Target, an SseB protein N-terminal domain-containing protein from Streptomyces: MNAVAANGPTGGVGTIERATLAAEIHDLYDGQGDGDRLLAAFRTAALYVPFDQSVEGAGEANGTQGDAMCSGEADGVRWLYAFTSTTELERFARARTNAGTDPGWASGRIRYWTVLGSRLLDIAVPAAVAESRTPTGVAVDVGGIRPLLLPPLSGVVPDRVAVDLIDRTPGARPRSAGEA

Starting antibody Fv: VH: QVQLVESGGGVVRPGRSLRLSCAASGFTFSDYNMNWVRQAPGKGLEWVAYISHDGSDKYYRDSVKGRFTISRDDSKNTLYLQMNSLRTEDTAVYYCARNLIKGGLLSNLFNTLLVWGLGTTVTVSS VL: DIVMTQSPLSLSVTPGEPASISCRSSQSLLKFVYFNFLDWYLQKPGHSPQLLIYLASKRASGVPDRFSGSGSGTEYTLKISRVEAEDVGVYYCMQTLEFPLTFGQGTKLEIK

Backbone model:
Amino acid sequence: MNAVAANGPTGGVGTIERATLAAEIHDLYDGQGDGDRLLAAFRTAALYVPFDQSVEGAGEANGTQGDAMCSGEADGVRWLYAFTSTTELERFARARTNAGTDPGWASGRIRYWTVLGSRLLDIAVPAAVAESRTPTGVAVDVGGIRPLLLPPLSGVVPDRVAVDLIDRTPGARPRSAGEA
Amino acid sequence: QVQLVESGGGVVRPGRSLRLSCAASGFTFSDYNMNWVRQAPGKGLEWVAYISHDGSDKYYRDSVKGRFTISRDDSKNTLYLQMNSLRTEDTAVYYCARNLIKGGLLSNLFNTLLVWGLGTTVTVSS
Amino acid sequence: DIVMTQSPLSLSVTPGEPASISCRSSQSLLKFVYFNFLDWYLQKPGHSPQLLIYLASKRASGVPDRFSGSGSGTEYTLKISRVEAEDVGVYYCMQTLEFPLTFGQGTKLEIK
Repeated sequence: MNAVAANGPTGGVGTIERATLAAEIHDLYDGQGDGDRLLAAFRTAALYVPFDQSVEGAGEANGTQGDAMCSGEADGVRWLYAFTSTTELERFARARTNAGTDPGWASGRIRYWTVLGSRLLDIAVPAAVAESRTPTGVAVDVGGIRPLLLPPLSGVVPDRVAVDLIDRTPGARPRSAGEA
Repeated sequence: QVQLVESGGGVVRPGRSLRLSCAASGFTFSDYNMNWVRQAPGKGLEWVAYISHDGSDKYYRDSVKGRFTISRDDSKNTLYLQMNSLRTEDTAVYYCARNLIKGGLLSNLFNTLLVWGLGTTVTVSS
Repeated sequence: DIVMTQSPLSLSVTPGEPASISCRSSQSLLKFVYFNFLDWYLQKPGHSPQLLIYLASKRASGVPDRFSGSGSGTEYTLKISRVEAEDVGVYYCMQTLEFPLTFGQGTKLEIK
């Protein structure tokens, strides 16, 4: 997994872009949204992307190359988790602790990268597909009041990993000339 | 070239049975969920049955449940519809149809039907 | 079961003119906040159905760009910007959100 955008945010630029993304998500939920503006805002925003904290020692003692990104699986899709704010990330962590499903998320420091949305979609998603052979999307602000799912469909992820484009069979099958 | 070809239709009396076959070619049949859709003379399209790529899930419209059985044989690239206790209202052209996306993936998200067969006619009359 | 209702049930159009077909669902087909699980199919006379539009607005491969789909929630529209003779047939919407899969009644398009 390439995490080049995780080398830290730049001053106020990252903050403005995250606020813009949060506003677009809010607008979508209020019926004022635009999917293209939302996706553009996502691609320019730096997201908080947690390391998988459910595996004891995975990021510390085990010598495993690179830390795993936190993800879940639903509907045959792997969902990489990303957050628009540390507040949303902390809410997610508290929810997992309270449910007893993942004790590695108990109160304490939450390790994360800061990753551009474009890098998540264009690099992290294809890498996750190559690793797991599972179609992969991004789930934003999981456990919050306005979660956003970016599924592995055309227009969202690169075409080579978009599940609706893998089979290019024409929807209308041409008949022989003269049959129409 | 991706193709579905149905066979096994015919004229039968009520209460009898027929088995429809759908021969698939030009794609990896075992990767895909499959459906039967029918169309009564002069009427619209009506979904009949579904089977997942691995055969683990099957769904039927209520009016055929208990009488029809969908199945697949991946070694022969063939989808089947066993139709028992046929009724006059089962009279239709029967199409097999393949989903747009591969099975196991997003199968609870949408079931768009991309590839359609040529159809086979079933007539149930006394 | 999700009931799909089309209007009009028939349409007669002069070649080169636009056409518009509506489809209403008895419950929302919206999932993942902005994806609508609604397809459009065309059945030309004497032929099998063919996919035109999926997820309310995406054209299937090989479908001309004069076909466009729109809508959200419970109301959807298929538009043909300039009808051609080859567009004659019956148009069906179908919901893909849950079983049983259900079609609208169909809209017959004829050339005037």

The site ran from a hydrophobic patch of helix and strand residues to a set of acidic loops. Light CDR-L1 lay over L28, L38 and L148 to P151, while heavy CDR-H3 reached D75, V163, D164 and D167. Antibody residues are marked heavy or light and numbered sequentially along each chain; unmarked residues are the target's. All structures and binding effects here came from computation, with no measurement behind them.

Candidate 1 took the start as its baseline and made heavy R98→S, light F35→Y and light L55→T. The arginine had formed a salt bridge with D167, the phenylalanine had rested on P151 and L153, and the leucine had grazed L153. It came out behind in the prediction. The pose shifted, heavy S98 and light T55 had no steady partner, and light Y35 kept only P151. Lost charge pairing and packing may both have mattered.

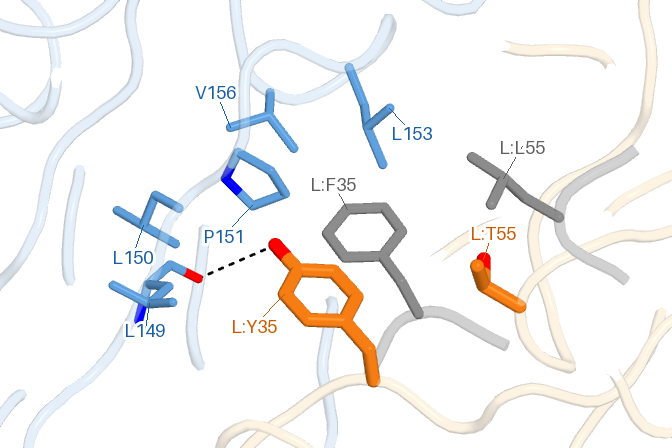
Light F35→Y and L55→T near P151 and L153, with old side chains gray, new ones orange and target residues blue. In every panel, a dashed line is a polar contact in that particular model; the description keeps to bonds found in a majority of the models.

Candidate 2 paired heavy L106→Y with light Y54→S. The leucine had touched V77 and V163 and made a backbone hydrogen bond with D75; the framework tyrosine had hydrogen-bonded to D164. The modelled interaction got far weaker. No reliable pose emerged, so contacts could not explain the loss.

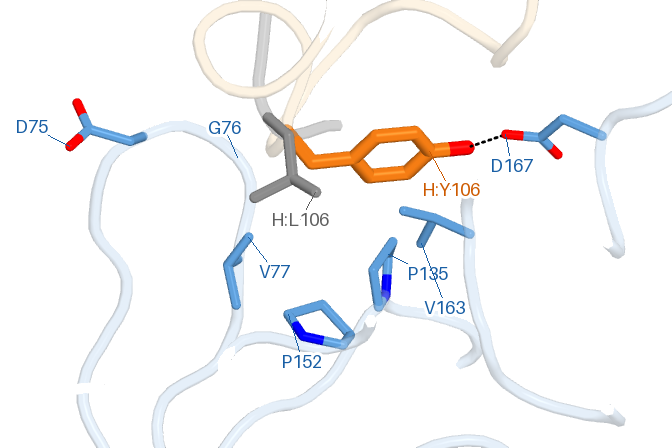
Heavy L106→Y beside D75, V77 and V163.

Candidate 3 made light V33→Y and light Y34→P. The valine had contacted L28 and Y29, and the old tyrosine L28, L38, L148 and L150. This was a better predicted binder and became the baseline. In a shifted pose, light Y33 lay on L149 and P151, and light P34 against G35, L39 and L150. Heavy L106 gained W79 and P151, and light L30 gained L28. Proline may have shaped the loop to suit the patch, though neither substitution was isolated.

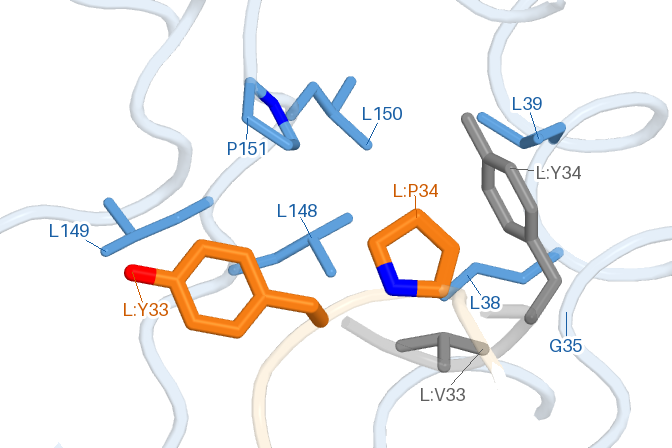
Light V33→Y and Y34→P near G35, L39 and L149 to P151, with the old binder laid onto the new pose.

Candidate 4 combined heavy S107→Y, light P34→V and light A60→N. The serine had brushed D75 and the alanine G171, while the proline had met G35, L39 and L150. It was a poorer predicted binder. Heavy Y107 packed against D75, light V34 touched L38 and L150, and light N60 held no contact. The pose moved, and heavy Y32 lost its bond to D167 while heavy L106 left V77 and P151, which plausibly contributed.

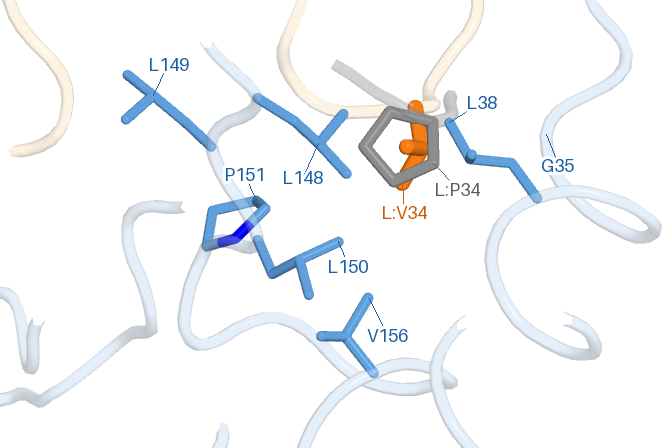
Light P34→V among G35, L38 and L150.

Candidate 5 carried heavy S107→K, light F32→V and light Y33→T. The serine had grazed D75, the phenylalanine had leaned on Y29, and the tyrosine had covered L149 and P151. It came out far ahead in the prediction, and all three substitutions entered the baseline. Heavy K107 lay against D75, light T33 touched P151, and light V32 both packed against L149 and hydrogen-bonded to it, backbone to backbone. Smaller side chains may have let the loop settle against that strand.

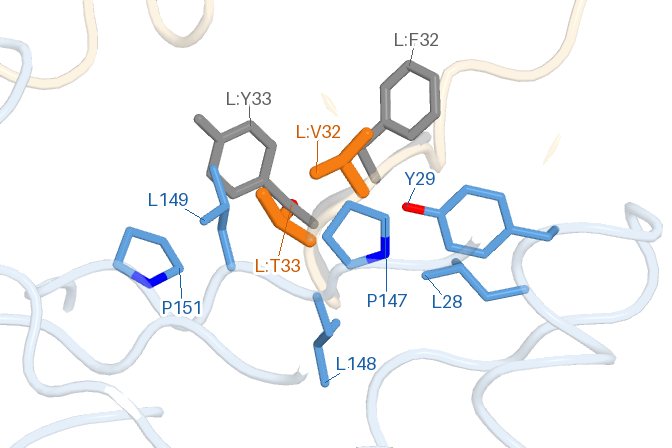
Light F32→V and Y33→T near Y29, L149 and P151.

Candidate 6 made heavy K107→S, heavy L114→Y and light V32→Y. The lysine had touched D75, the leucine had skimmed T169, and the valine had paired with L149. The prediction stayed about level. Heavy S107 only brushed D75, heavy Y114 hydrogen-bonded to the T169 backbone, and light Y32 kept the L149 pairing. The lysine seemed dispensable, unless the new bond offset its removal.

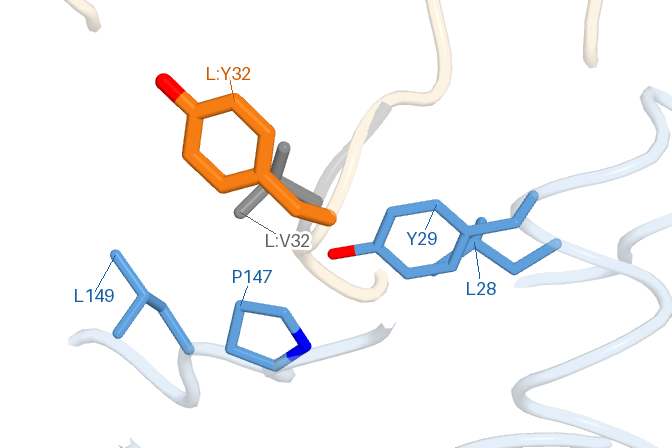
Light V32→Y beside Y29, P147 and L149.

Candidate 7 introduced heavy L105→W and heavy F110→W. The leucine had sat against G76, P135 and V163, and the phenylalanine against L153. The modelled interaction was essentially unchanged. Both tryptophans kept those partners, and heavy W110 added D164. These positions apparently had room for larger rings but little use for them.

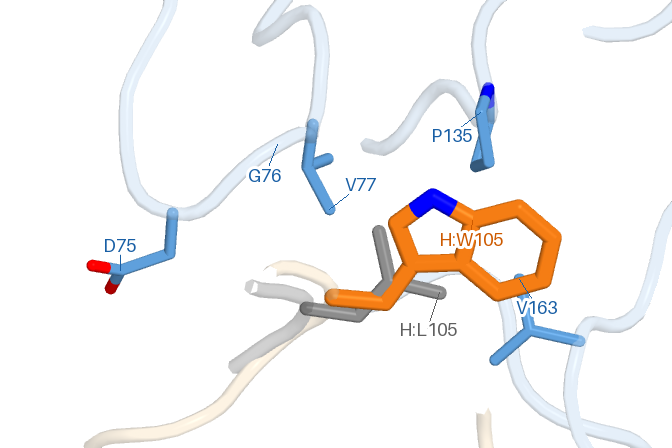
Heavy L105→W against G76, P135 and V163.

Candidate 8 joined heavy R98→Y to light V32→F. In this baseline the arginine had merely grazed T169, while the valine had paired with L149. It was a comparable predicted binder. The pose shifted and heavy Y98 found no steady partner, but light F32 preserved the packing and backbone bond. A main-chain interaction would explain why valine, tyrosine and phenylalanine could all serve there.

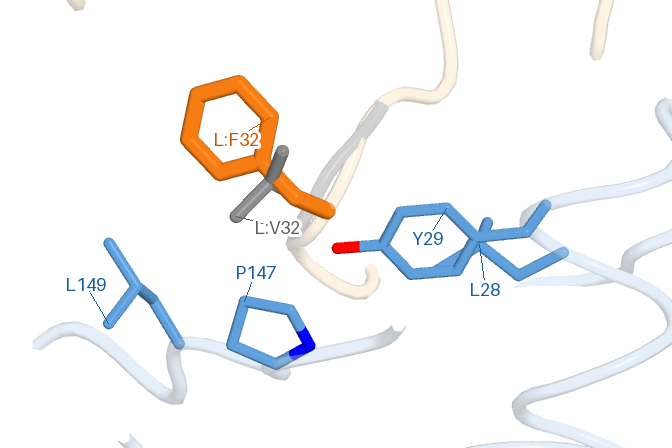
Light V32→F near L28, Y29 and L149.

Candidate 9 made heavy L106→R, light V32→Y and light P34→F. The leucine had bonded to the D75 backbone and contacted V77, W79, P151 and L153; the valine had held L149, and the proline G35, L39 and L150. The modelled interaction got weaker. In the altered pose, heavy R106 had no lasting contact. Light Y32 traded its L149 backbone bond for a hydrogen bond to D75, and light F34 met G35, L38 and L150. A charged side chain probably suited the leucine's hydrophobic seat poorly, though the other substitutions may have contributed.

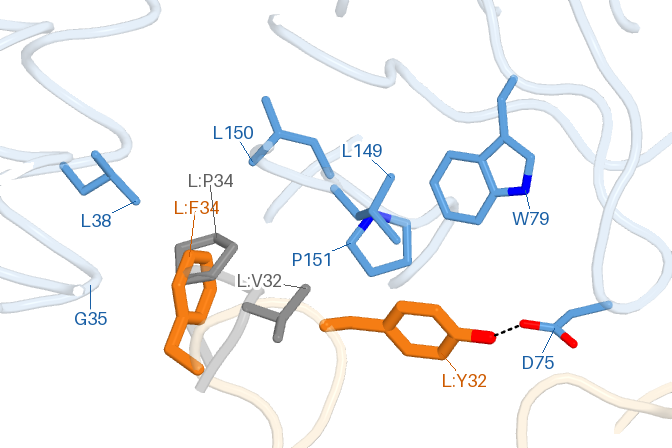
Light P34→F and V32→Y with L38, D75, W79, L149 and L150.

Candidate 10 tried light F35→V and light L55→I. The phenylalanine had spanned P151, L153 and V156, and the leucine had brushed L153. It came out roughly even in the prediction. Light V35 retained P151 and L153, and light I55 grazed S154. New packing by neighbouring CDR-L1 residues may have balanced the losses, which included hydrogen bonds to G76 and the S154 backbone.

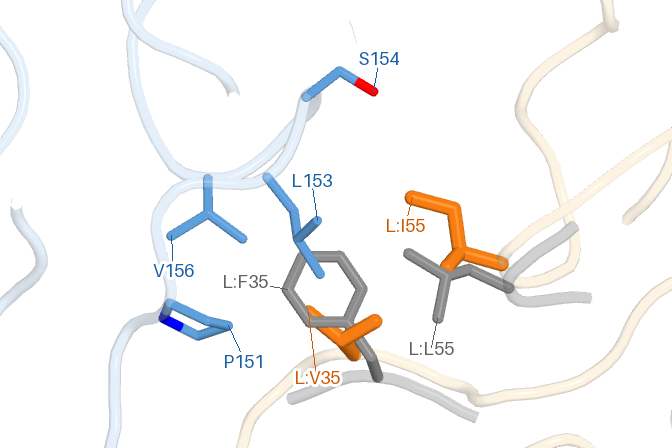
Light F35→V and L55→I near P151, L153, S154 and V156.

Candidate 11 combined heavy L114→H with light T33→F. The leucine had only skimmed T169, and the threonine had rested on P151. The result was a poorer predicted binder. Heavy H114 made no steady contact, and light F33 covered L149 and P151, but the pose shifted and heavy L106 lost L153. The ring may have cost more in overall fit than it added locally.

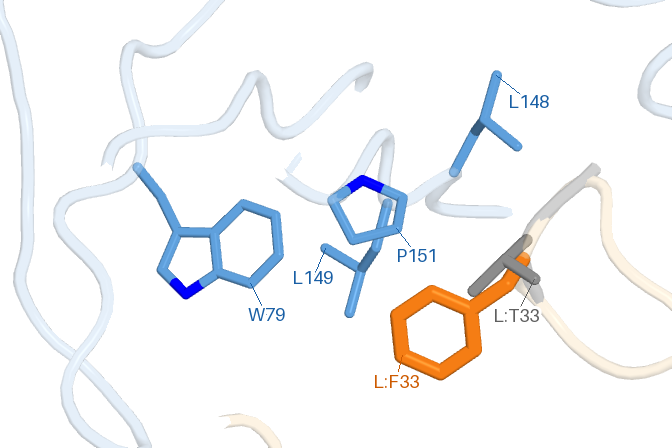
Light T33→F beside W79, L149 and P151.

Candidate 12 made light L30→I and light K58→H. The leucine had touched L28 and G33, and the lysine had hydrogen-bonded to S154. Predicted binding held about steady. Light I30 kept L28, and light H58 bonded to both the backbone and side chain of S154, suggesting that another polar group could do the lysine's job.

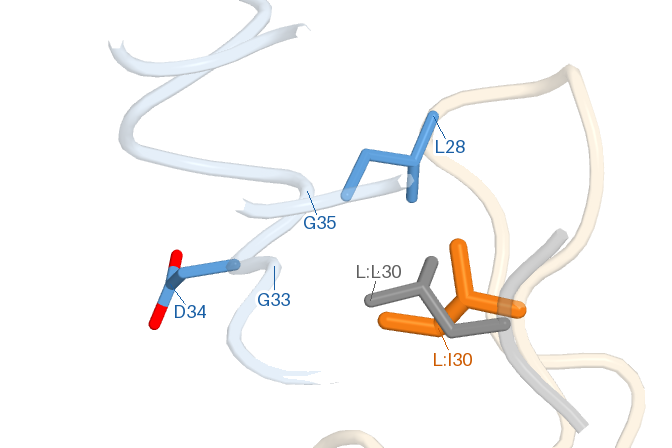
Light L30→I next to L28 and G33.

Candidate 13 carried heavy L105→I, light V32→Y and light T33→P. The leucine had contacted G76, P135 and V163, the valine L149, and the threonine P151. It fell far behind in the prediction. The pose changed: heavy I105 lost G76, light Y32 touched L149 without the backbone bond, light P33 moved to L28, and light P34 left L39 and L150. Consecutive prolines may have bent the loop away from the strand, although that substitution was not tested alone.

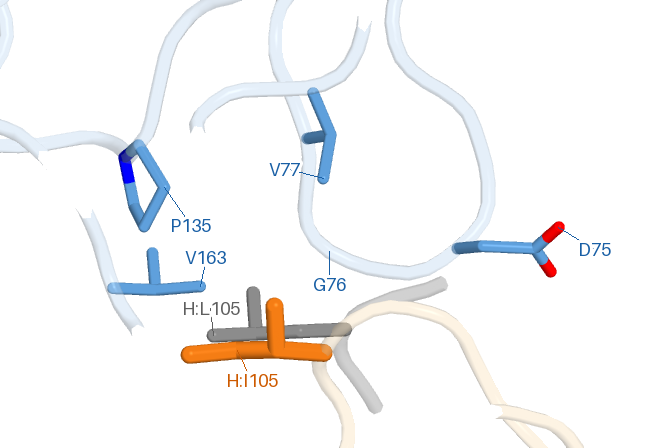
Heavy L105→I near G76, P135 and V163.

Candidate 14 paired heavy L100→K with light P34→D. The leucine had brushed D164, and the proline had nestled against G35, L39 and L150. The modelled interaction became much weaker. Heavy K100 hydrogen-bonded to the D164 backbone and heavy R98 regained its D167 salt bridge, while light D34 kept G35 and L150 but lost L39. The cost of placing a carboxylate among leucines likely outweighed the polar gains.

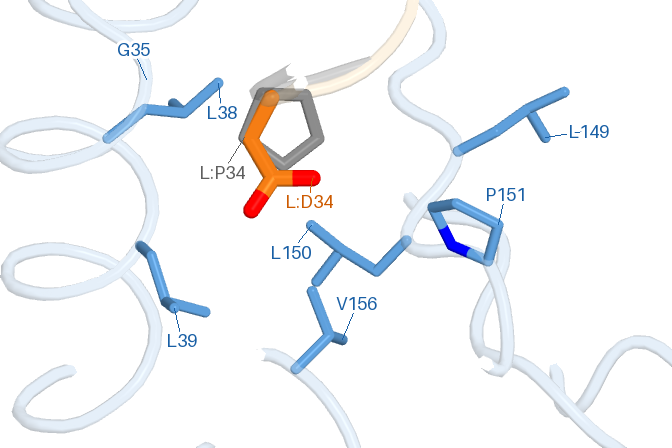
Light P34→D among G35, L38, L39 and L150.

Candidate 15 made heavy K107→Y and light T33→L, replacing residues that had touched D75 and P151, respectively. It was a far poorer predicted binder. Heavy Y107 still met D75, light L33 reached L149 and P151, and the D167 salt bridge returned, but light V32 lost its backbone bond with L149. A bulkier neighbour may have disrupted that pairing, though a cost from the tyrosine could not be excluded.

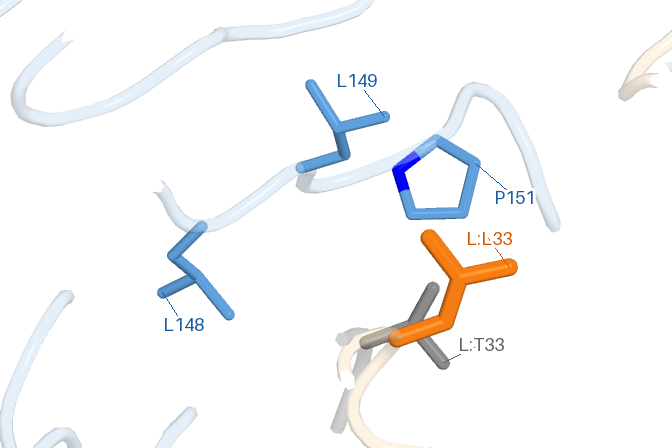
Light T33→L beside L148, L149 and P151.

The best design was candidate 5, a far better predicted binder than the start, with a confidently modelled interface. Relative to the start it carried heavy S107→K and light F32→V, V33→T and Y34→P.

Its sequence: VH: QVQLVESGGGVVRPGRSLRLSCAASGFTFSDYNMNWVRQAPGKGLEWVAYISHDGSDKYYRDSVKGRFTISRDDSKNTLYLQMNSLRTEDTAVYYCARNLIKGGLLKNLFNTLLVWGLGTTVTVSS VL: DIVMTQSPLSLSVTPGEPASISCRSSQSLLKVTPFNFLDWYLQKPGHSPQLLIYLASKRASGVPDRFSGSGSGTEYTLKISRVEAEDVGVYYCMQTLEFPLTFGQGTKLEIK

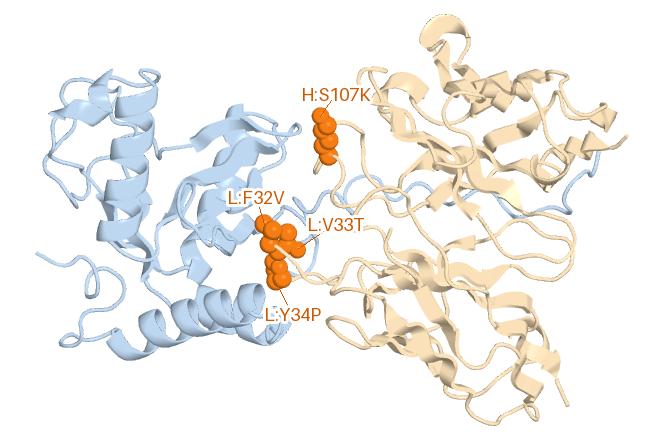
The whole final complex, with the target pale blue, the binder pale orange and side chains that differ from the start as orange spheres.

The predictions favored a CDR-L1 fitted closely to the hydrophobic strand, with a backbone bond from light 32 to L149, a small threonine at light 33 over P151, and proline at light 34 against G35, L39 and L150. They also favored leucine at heavy 106, bonded to the D75 backbone and seated on V77, W79, P151 and L153. Around this core, hydrophobic side chains of varied size served at heavy 105, heavy 110 and light 35, while heavy Y32, light Y54 and light K58 supplied hydrogen bonds to D167, D164 and S154. Because substitutions came in groups, the things to avoid remained inferences: bulk or proline in place of light T33, any of the tested replacements for light P34, arginine or tyrosine at heavy 106, tyrosine at heavy 107, and serine at light 54. Extra polar contacts at the acidic edge did not rescue predicted binding when the CDR-L1 fit was disturbed.